The surface this binder covers is a mostly greasy patch on a helix-turn-helix domain-containing protein from Selenomonadaceae, with a few charged and polar residues around it. Helix-turn-helix domains are best known for binding DNA. The binder is a nanobody (VHH). Every structure and every binding effect described here comes from computation; nothing has been measured at the bench.

Target: MNRIKELRTVKHLTQEELGHILNVQKAAISKYENGRAEPSVDVLKKLSALFGVSSDYILGISPNDTPDASPAPSTAAAPSITPQDRELLRKYHELDQRGRQAVLDTIEREHSYTAPKVEDTGT
Starting binder: QVQLQESGGGLVQPGGSLRLSCIASGRTSGITWMGWFRQVPGKERTFVSGIFLSDGSAYYVNSVKGRFTISRDRAKNTVYLQMNSLKPEDTAVYYCAASAYGSYKFYWGQGTQVTVSS

Predicted starting complex, target first:
């Protein structure tokens, strides 16, 4: 699922206004947001410029919102923090976009079979 | 951070013209898009016109096409809105907005009043 609706909403734009900015119909914006159509490369470049984030972030491929993946954006994850978690986050931020996606896929798989636990090392 | 300063608003008769300016300062190298919105008291701020700084592509809400022209001066980090054939319904506070890499929200100026009345 792409992030077009989220990003539009943060900027307080209506679908009609976003359509005017991109020179597309309001209906096209609606289709992009619900996944019934994909924006063209030209539209995606304009969305990236308007929202100030990478095309991959807009498409939901990357959690990183920088266009040229820097190894150190601090926004990769919002976990409860252990020393091991901090080291993983540090290394994650140093990866390129492909590497970050691979790590996120692994984290999601492991998280999905592991029951979430509040930090319970006893009292 | 980016700071925006509008100027050029005022009182004008119907059919008249005004030119708004918006000067960007601060961390301007990351700005990707600049534009104009307007707000009538008691209503939400709405899009008027915008320009992409990479290629100069300009876009307009339908009600101002053919009357308003957005342009830029890259050397001065300034965007202009030339407003011709002004109508009473163009009366509003006009705000300059900018998008920059690393910011999800628009940067906003403080606004300049445009009043079109006979």
């Amino acid at each position: 699922m792409n992030r077009i609706k989220e990003l539009r909403t943060v900027k307080h734009l209506t679908q009609e206004e976003l359509g005017h900015i991109l020179n597309v119909q309001k209906a096209a914006i609606s289709k992009y947001e619900n996944g019934r159509a994909e924006p063209s490369v030209d539209v995606l470049k304009k969305l990236s410029a308007l929202f100030g984030v990478s095309s991959d972030y807009i498409l939901g491929i990357s959690p990183n919102d920088t266009p040229d993946a820097s190894p150190a954006p601090s926004t990769a994850a919002a976990p409860s923090i252990t020393p091991q978690d901090r080291e993983l986050l540090r290394k994650y931020h140093e990866l390129d976009q492909r590497g970050r996606q691979a790590v996120l896929d692994t984290i999601e798989r492991e998280h999905s079979y592991t029951a979430p636990k509040v930090e319970d090392t006893g009292t | 951070q980016v700071q925006l300063q509008e100027s050029g608003g005022g009182l004008v008769q119907p059919g008249g013209s005004l030119r708004l300016s918006c000067i960007a300062s601060g961390r301007t190298s990351g700005i990707t898009w600049m534009g104009w919105f307007r707000q009538v008291p008691g209503k939400e701020r709405t899009f008027v016109s915008g320009i992409f700084l990479s290629d100069g592509s300009a876009y307009y809400v339908n009600s101002v096409k053919g009357r308003f022209t957005i342009s830029r001066d890259r050397a001065k980090n300034t965007v202009y809105l030339q407003m011709n054939s002004l109508k009473p319904e163009d009366t509003a506070v006009y705000y300059c907005a900018a998008s920059a890499y690393g910011s999800y929200k628009f940067y906003w100026g403080q606004g300049t009043q445009v009043t079109v009345s006979s």

Residues are numbered sequentially along each chain, so the nanobody numbers do not follow an antibody scheme.

On the target, the greasy core of the patch is Leu13, Ile21, Ala49 and Leu50. Lys11, Glu17, His20 and Lys46 add charge and polarity, and the loop residues Asn23, Gly52 and Val53 lie at its edges.

In the starting model, all three CDRs of the binder take part. In CDR1, Thr32 hydrogen-bonds to the backbone of target Ala49, and Trp33 packs against Ile21 and Leu50. In CDR2, Phe52 covers Ile21, Lys46, Ala49 and Leu50, while Tyr59 reaches Ile21, Asn23 and Lys46. In CDR3, Ser99 bonds to the backbone of Leu50, Gly102 pairs backbone to backbone with Gly52, and Phe106 sits on Lys11, Leu13 and Leu50. The framework helps too: Phe37 meets Leu13, and Phe47 lies against Glu17, His20 and Ile21.

This starting design is the first baseline. Each variant below is compared with the baseline of the moment, which is replaced only when a variant is predicted to bind better.

Y104I

This variant replaces the CDR3 tyrosine at position 104 with isoleucine. Predicted affinity rises, so Ile104 joins the baseline. The old Tyr104 packs against target Val53 and Asp65 and hydrogen-bonds to Tyr57 and Asp65. Ile104 gives all of that up and packs on Leu7 and Val10 instead, while the backbone bond from position 104 to Lys11 survives. A plausible reason is that an aliphatic side chain suits these two aliphatic neighbors.

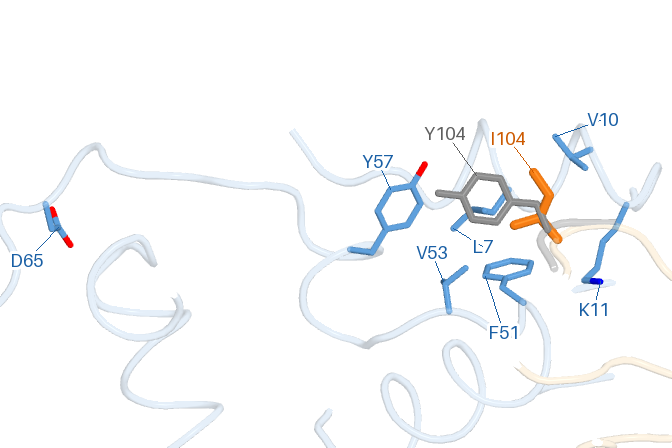
Close-up of Y104I, with the old side chain in gray, the new one in orange and target residues Leu7, Val10, Lys11, Phe51, Val53, Tyr57 and Asp65 in blue. Dashes in these pictures mark polar contacts in a single prediction; a bond that most other predictions lack is treated as absent in the text.

A58T

This change puts threonine in place of alanine at position 58 in CDR2. The variant is a poorer predicted binder, and the baseline keeps Ala58. Neither side chain has a steady contact with the target. The one difference nearby is that the binder's Tyr59 now also packs on target Leu22, which looks like a gain. The contacts therefore leave the drop unexplained.

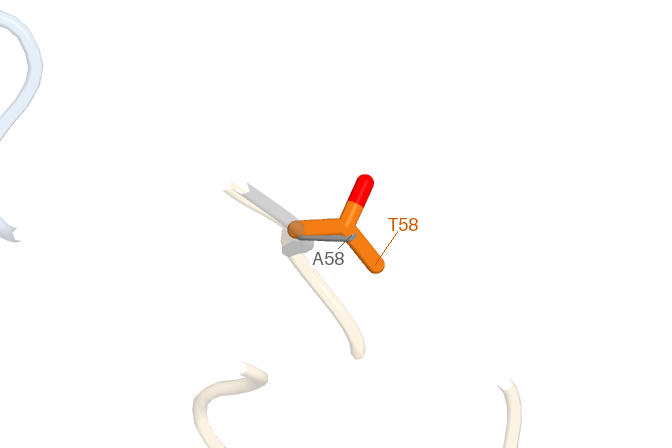
Close-up of A58T, with the old binder laid onto the new pose and no target residue close enough to be drawn.

F106V

Here the phenylalanine at position 106, late in CDR3, becomes valine. Predicted affinity falls sharply, and Phe106 stays. In the baseline, its ring packs against target Lys11, Leu13 and Leu50. The model gives no reliable placement for the valine variant, so its new contacts cannot be read. Valine is greasy too, but much smaller, and it probably cannot fill the space the ring covers.

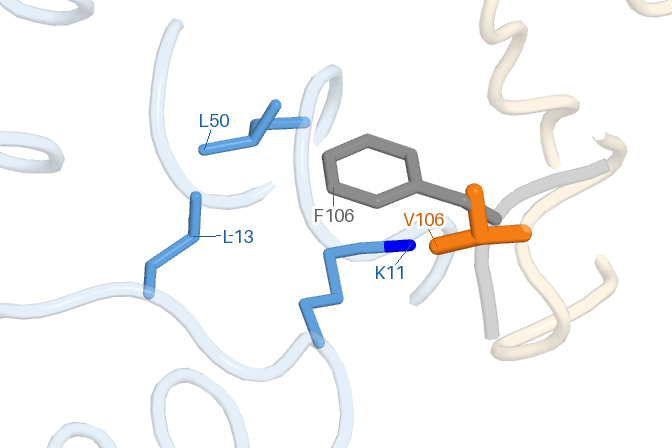
Close-up of F106V, with the variant laid onto the earlier design's pose and target residues Lys11, Leu13 and Leu50 drawn.

S103N and I104T

Two neighboring CDR3 changes come together: serine to asparagine at 103, and the recently introduced isoleucine to threonine at 104. The pair is a better predicted binder, and both changes enter the baseline. Residue 103 makes only light contact with target Lys11, Phe51 and Gly52, before and after. Thr104 still packs on Leu7 and keeps the backbone bond to Lys11, but loses Val10. On contacts alone this looks like a small loss, so the gain is not explained, and nothing here separates one change from the other.

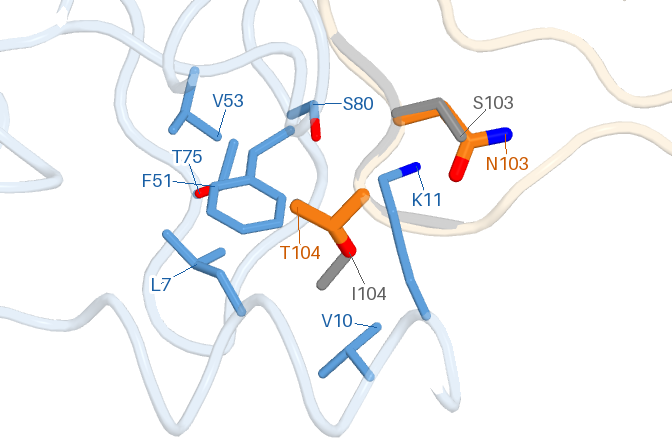
Close-up of S103N and I104T, with the old binder laid onto the new pose and target residues Leu7, Val10, Lys11, Phe51, Val53, Thr75 and Ser80 drawn.

A100S

This variant swaps alanine for serine at position 100 in CDR3. Predicted affinity hardly moves, and the baseline keeps Ala100. Both side chains only brush target Gly52, although the modelled pose shifts somewhat. Adding one small hydroxyl at such a lightly used position would not be expected to matter much.

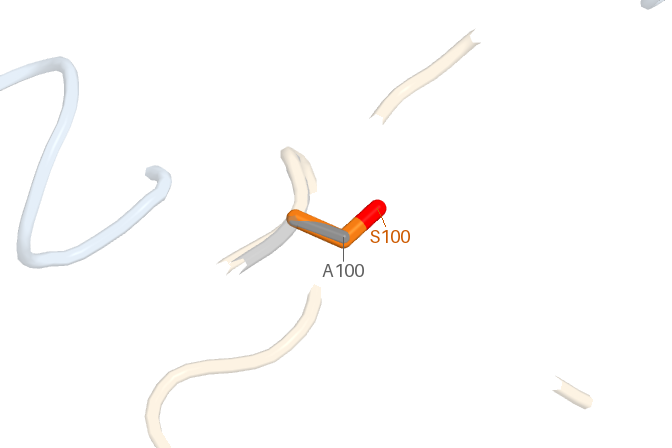
Close-up of A100S, with the old binder laid onto the new pose and no target residue close enough to be drawn.

Y101F

Next, the CDR3 tyrosine at position 101 becomes phenylalanine, which removes its hydroxyl. The variant is about as good a predicted binder as the baseline, which is left as it was. In the current baseline Tyr101 packs on target Gly52, and Phe101 does the same. The hydroxyl makes no listed bond to the target, so losing it probably costs little.

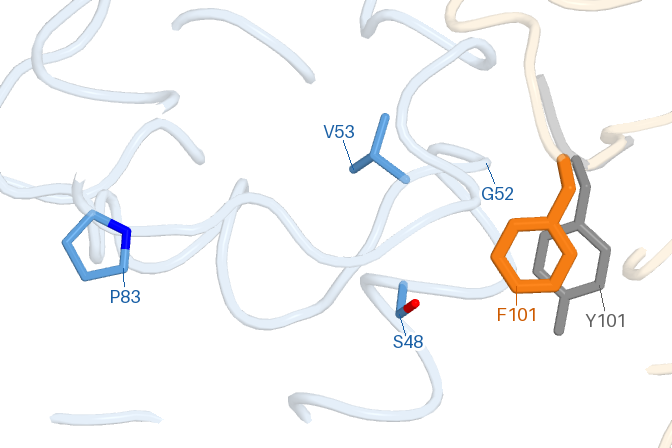
Close-up of Y101F, with target residues Ser48, Gly52, Val53 and Pro83 drawn.

A58T, on the newer baseline

The alanine-to-threonine change at position 58 is tried again, now alongside Asn103 and Thr104. Predicted affinity falls once more, and Ala58 remains. As before, residue 58 has no steady side-chain contact with the target, and the binder's Tyr59 picks up Leu22. The contacts still do not say why, but the same result on two backgrounds makes the preference for alanine more believable.

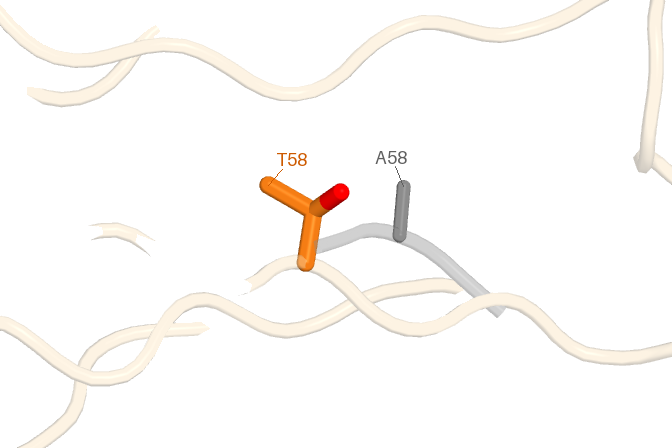
Close-up of this second A58T variant, with no target residue close enough to be drawn.

G102Q

This change gives position 102 in CDR3 a long polar side chain, glutamine in place of glycine. It makes a far poorer predicted binder, so Gly102 is kept. The backbone-to-backbone hydrogen bond with target Gly52 is still present in the model. What disappears is the neighboring contact between the binder's Tyr101 and that same Gly52. Glutamine's bulk, where glycine has no side chain, is a likely source of trouble, since the lost Tyr101 contact alone seems too small to account for so large a drop.

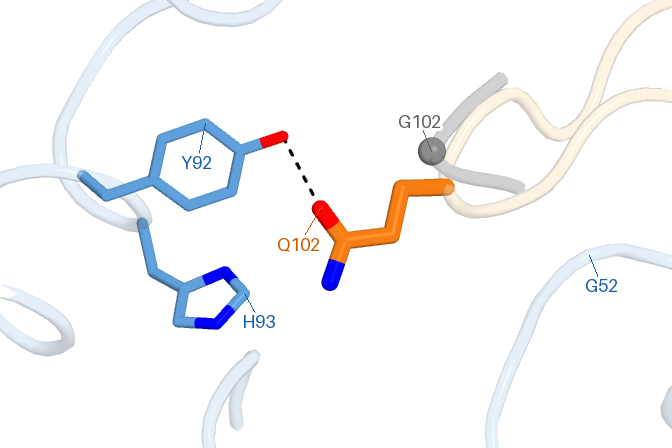
Close-up of G102Q, with the old binder laid onto the new pose and target residues Gly52, Tyr92 and His93 drawn.

Y59L

At position 59 in CDR2, tyrosine gives way to leucine. Predicted affinity falls, and Tyr59 stays in the baseline. The tyrosine packs on target Ile21 and Asn23 and hydrogen-bonds to Lys46. Leucine keeps the packing and adds His20, but it has no polar group with which to replace the bond to Lys46. That lost bond may be part of the cost.

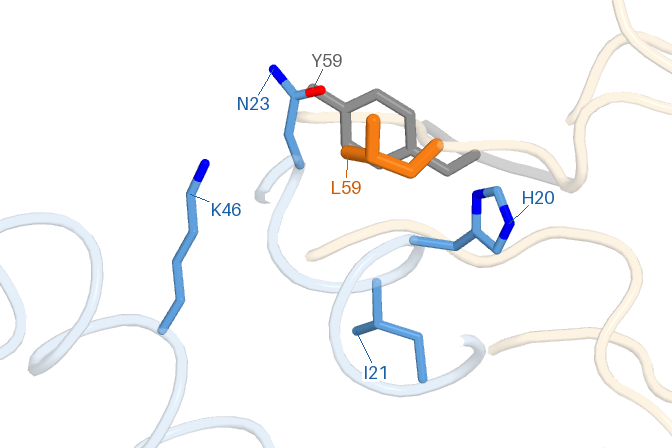
Close-up of Y59L, with target residues His20, Ile21, Asn23 and Lys46 drawn.

S99D

This variant places aspartate where CDR3 has serine, at position 99. Predicted affinity drops steeply, and Ser99 is retained. Serine's side chain hydrogen-bonds to target Lys11 and to the backbone of Leu50, and it also packs on Leu50. The variant has no dependable modelled pose, so its own contacts are unknown. An acid near Lys11 might sound attractive, but aspartate is larger than serine and charged, and it would sit against greasy Leu50.

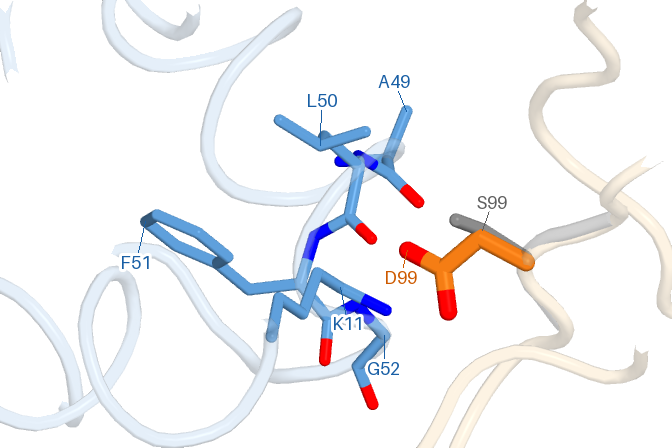
Close-up of S99D, with the variant laid onto the earlier design's pose and target residues Lys11, Ala49, Leu50, Phe51 and Gly52 drawn.

F52S

Here CDR2 exchanges the phenylalanine at position 52 for serine. The result is a much poorer predicted binder, and Phe52 stays. The phenyl ring packs on target Ile21, Lys46 and Ala49, whereas Ser52 only grazes Ala49. The damage spreads: the binder's Trp33 trades Ile21 for Ala49, and Tyr59 loses Asn23 and its bond to Lys46. A small polar side chain most likely leaves this greasy surface uncovered.

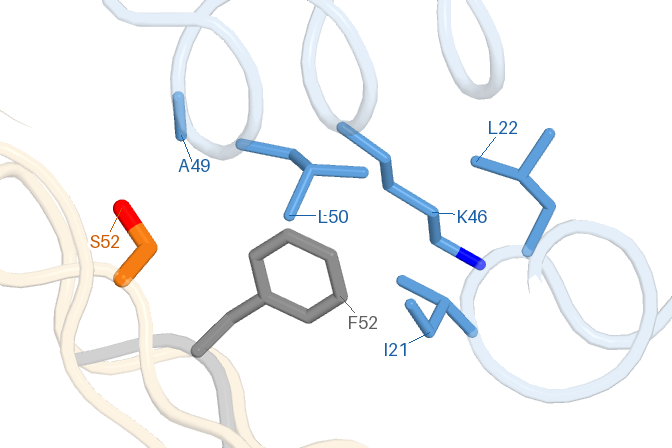
Close-up of F52S, with target residues Ile21, Leu22, Lys46, Ala49 and Leu50 drawn.

A100H and F106Y

Two CDR3 changes arrive together: alanine to histidine at 100 and phenylalanine to tyrosine at 106. Predicted affinity falls heavily, and neither change is kept. His100 touches target Gly52 as lightly as alanine did. Tyr106 gains a hydrogen bond to the backbone of Lys11 and still packs on that residue, but loses Leu13 and Leu50. Elsewhere, the binder's Tyr59 gains His20, and Lys105 gains Val10 and a backbone bond to Lys11. The lost greasy contacts may outweigh these gains, though the pairing leaves each change's share open.

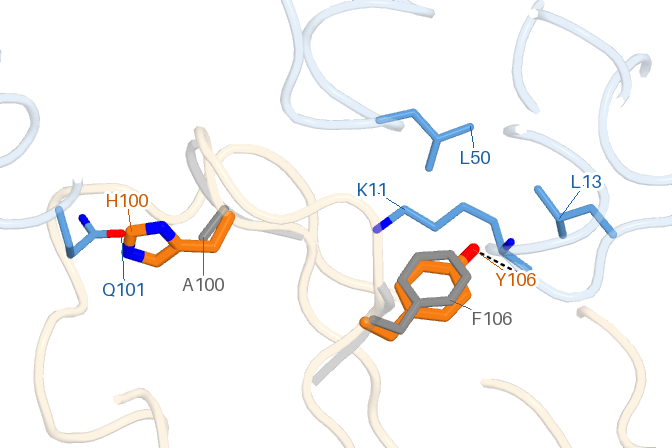
Close-up of A100H and F106Y, with the old binder laid onto the new pose and target residues Lys11, Leu13, Leu50 and Gln101 drawn.

Y59G

Position 59 in CDR2 changes again, this time from tyrosine to glycine. The variant is a better predicted binder, and Gly59 enters the baseline. Direct contact shrinks: the packing on target Ile21 and the bond to Lys46 go, leaving only a light touch on His20 and Asn23. The neighbors make up for it. Phe52 now also packs on Leu22 and Leu50, and the binder's Ser57 hydrogen-bonds to Lys46. Removing the side chain may give these residues room, which leucine, still bulky, would not.

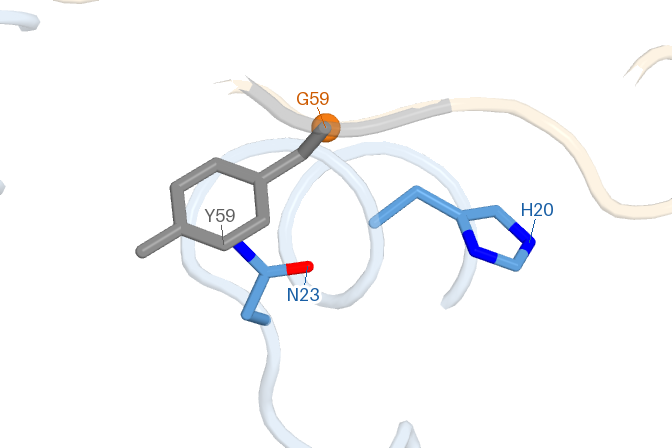
Close-up of Y59G, with the old binder laid onto the new pose and target residues His20 and Asn23 drawn.

F52Y

This change adds a hydroxyl to the CDR2 ring at position 52, turning phenylalanine into tyrosine. Predicted affinity stays level, and the baseline keeps Phe52. Tyr52 still packs on target Ile21, Lys46 and Ala49 but loses Leu22 and Leu50. In return, its side chain hydrogen-bonds to the backbone of Lys46. The new polar contact may roughly offset the lost greasy ones.

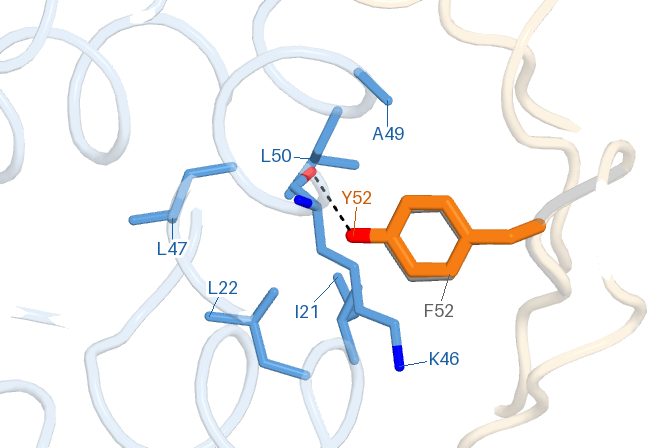
Close-up of F52Y, with the old binder laid onto the new pose and target residues Ile21, Leu22, Lys46, Leu47, Ala49 and Leu50 drawn.

Y101S

The CDR3 tyrosine at position 101 is now cut down to serine. No real change in predicted affinity follows, and Tyr101 stays. The tyrosine packs on target Gly52, while serine scarcely reaches it. Glycine offers little surface to hold, so the ring's contact there is probably worth little.

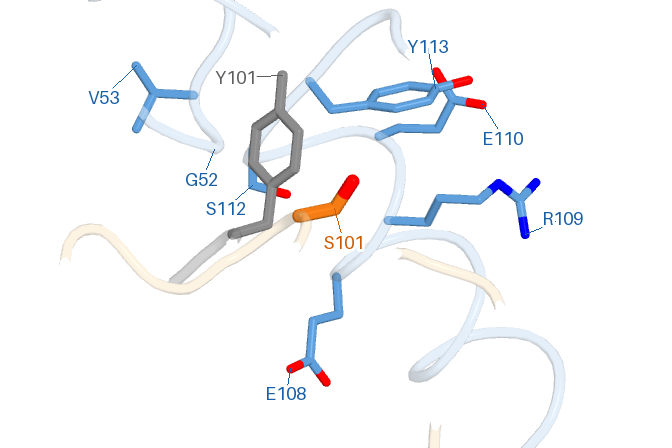
Close-up of Y101S, with target residues Gly52, Val53, Glu108, Arg109, Glu110, Ser112 and Tyr113 drawn.

G30D and S57A

This variant combines glycine to aspartate at position 30 in CDR1 with serine to alanine at position 57 in CDR2. It is predicted to bind about as well as the baseline, which does not change. Residue 30 has no steady target contact in either form. Ala57 cannot make serine's hydrogen bond to target Lys46 and only skims that residue. The bond may contribute little, although a small offsetting effect from Asp30 cannot be excluded.

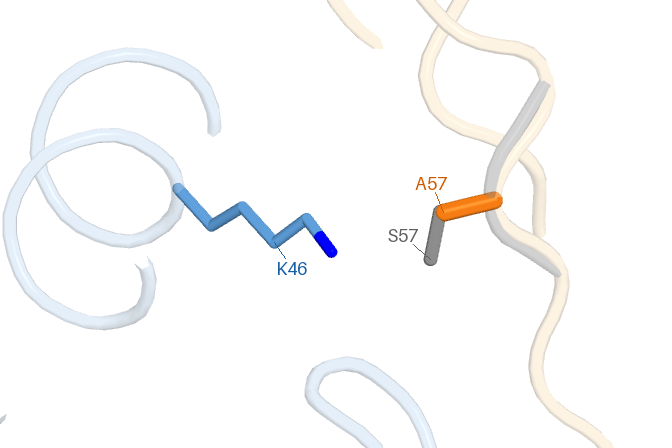
Close-up of S57A, with the old binder laid onto the new pose and target residue Lys46 drawn.

The resulting design

The best predicted binder is the baseline set by Y59G. It differs from the starting design at three positions, Gly59, Asn103 and Thr104, and its predicted affinity is far higher than the start's.

Final binder: QVQLQESGGGLVQPGGSLRLSCIASGRTSGITWMGWFRQVPGKERTFVSGIFLSDGSAGYVNSVKGRFTISRDRAKNTVYLQMNSLKPEDTAVYYCAASAYGNTKFYWGQGTQVTVSS

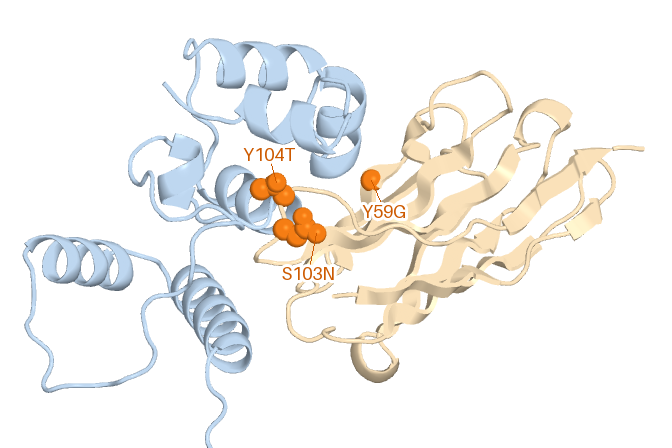
The whole final complex, with the target in pale blue, the binder in pale orange and the side chains that differ from the start as orange spheres.

What this target wants from a binder

The predictions favor a broad aromatic side chain at position 52, over target Ile21, Lys46 and Ala49. Phenylalanine and tyrosine do about equally well there, while serine does badly. Position 106 favors phenylalanine against Lys11, Leu13 and Leu50. Valine fares much worse, and tyrosine is doubtful, having been tried only together with His100.

Small residues matter just as much. Position 99 favors serine, which bonds to the backbone of Leu50, over a charged aspartate. Position 102 favors glycine beside target Gly52, and position 58 favors alanine over threonine. At position 59, glycine is predicted to beat tyrosine, which in turn beats leucine, so more direct contact is not always better.

At position 104, isoleucine improves on tyrosine near Leu7 and Val10. Threonine does better still, but only as a pair with Asn103, so the credit stays shared. Positions 100 and 101 look forgiving: serine is tolerated at both, and phenylalanine at 101. The Ser57 bond to Lys46 also seems dispensable, with the caveat that it was removed alongside G30D.

Trp33, Thr32, Phe37 and Phe47 hold their contacts in the final model, but no variant changes them, so their importance is inferred from the structure alone. For further designs, the predictions favor keeping the greasy cover over Leu13, Ile21 and Leu50, and avoiding bulk at 102, charge at 99 and small side chains at 52 or 106.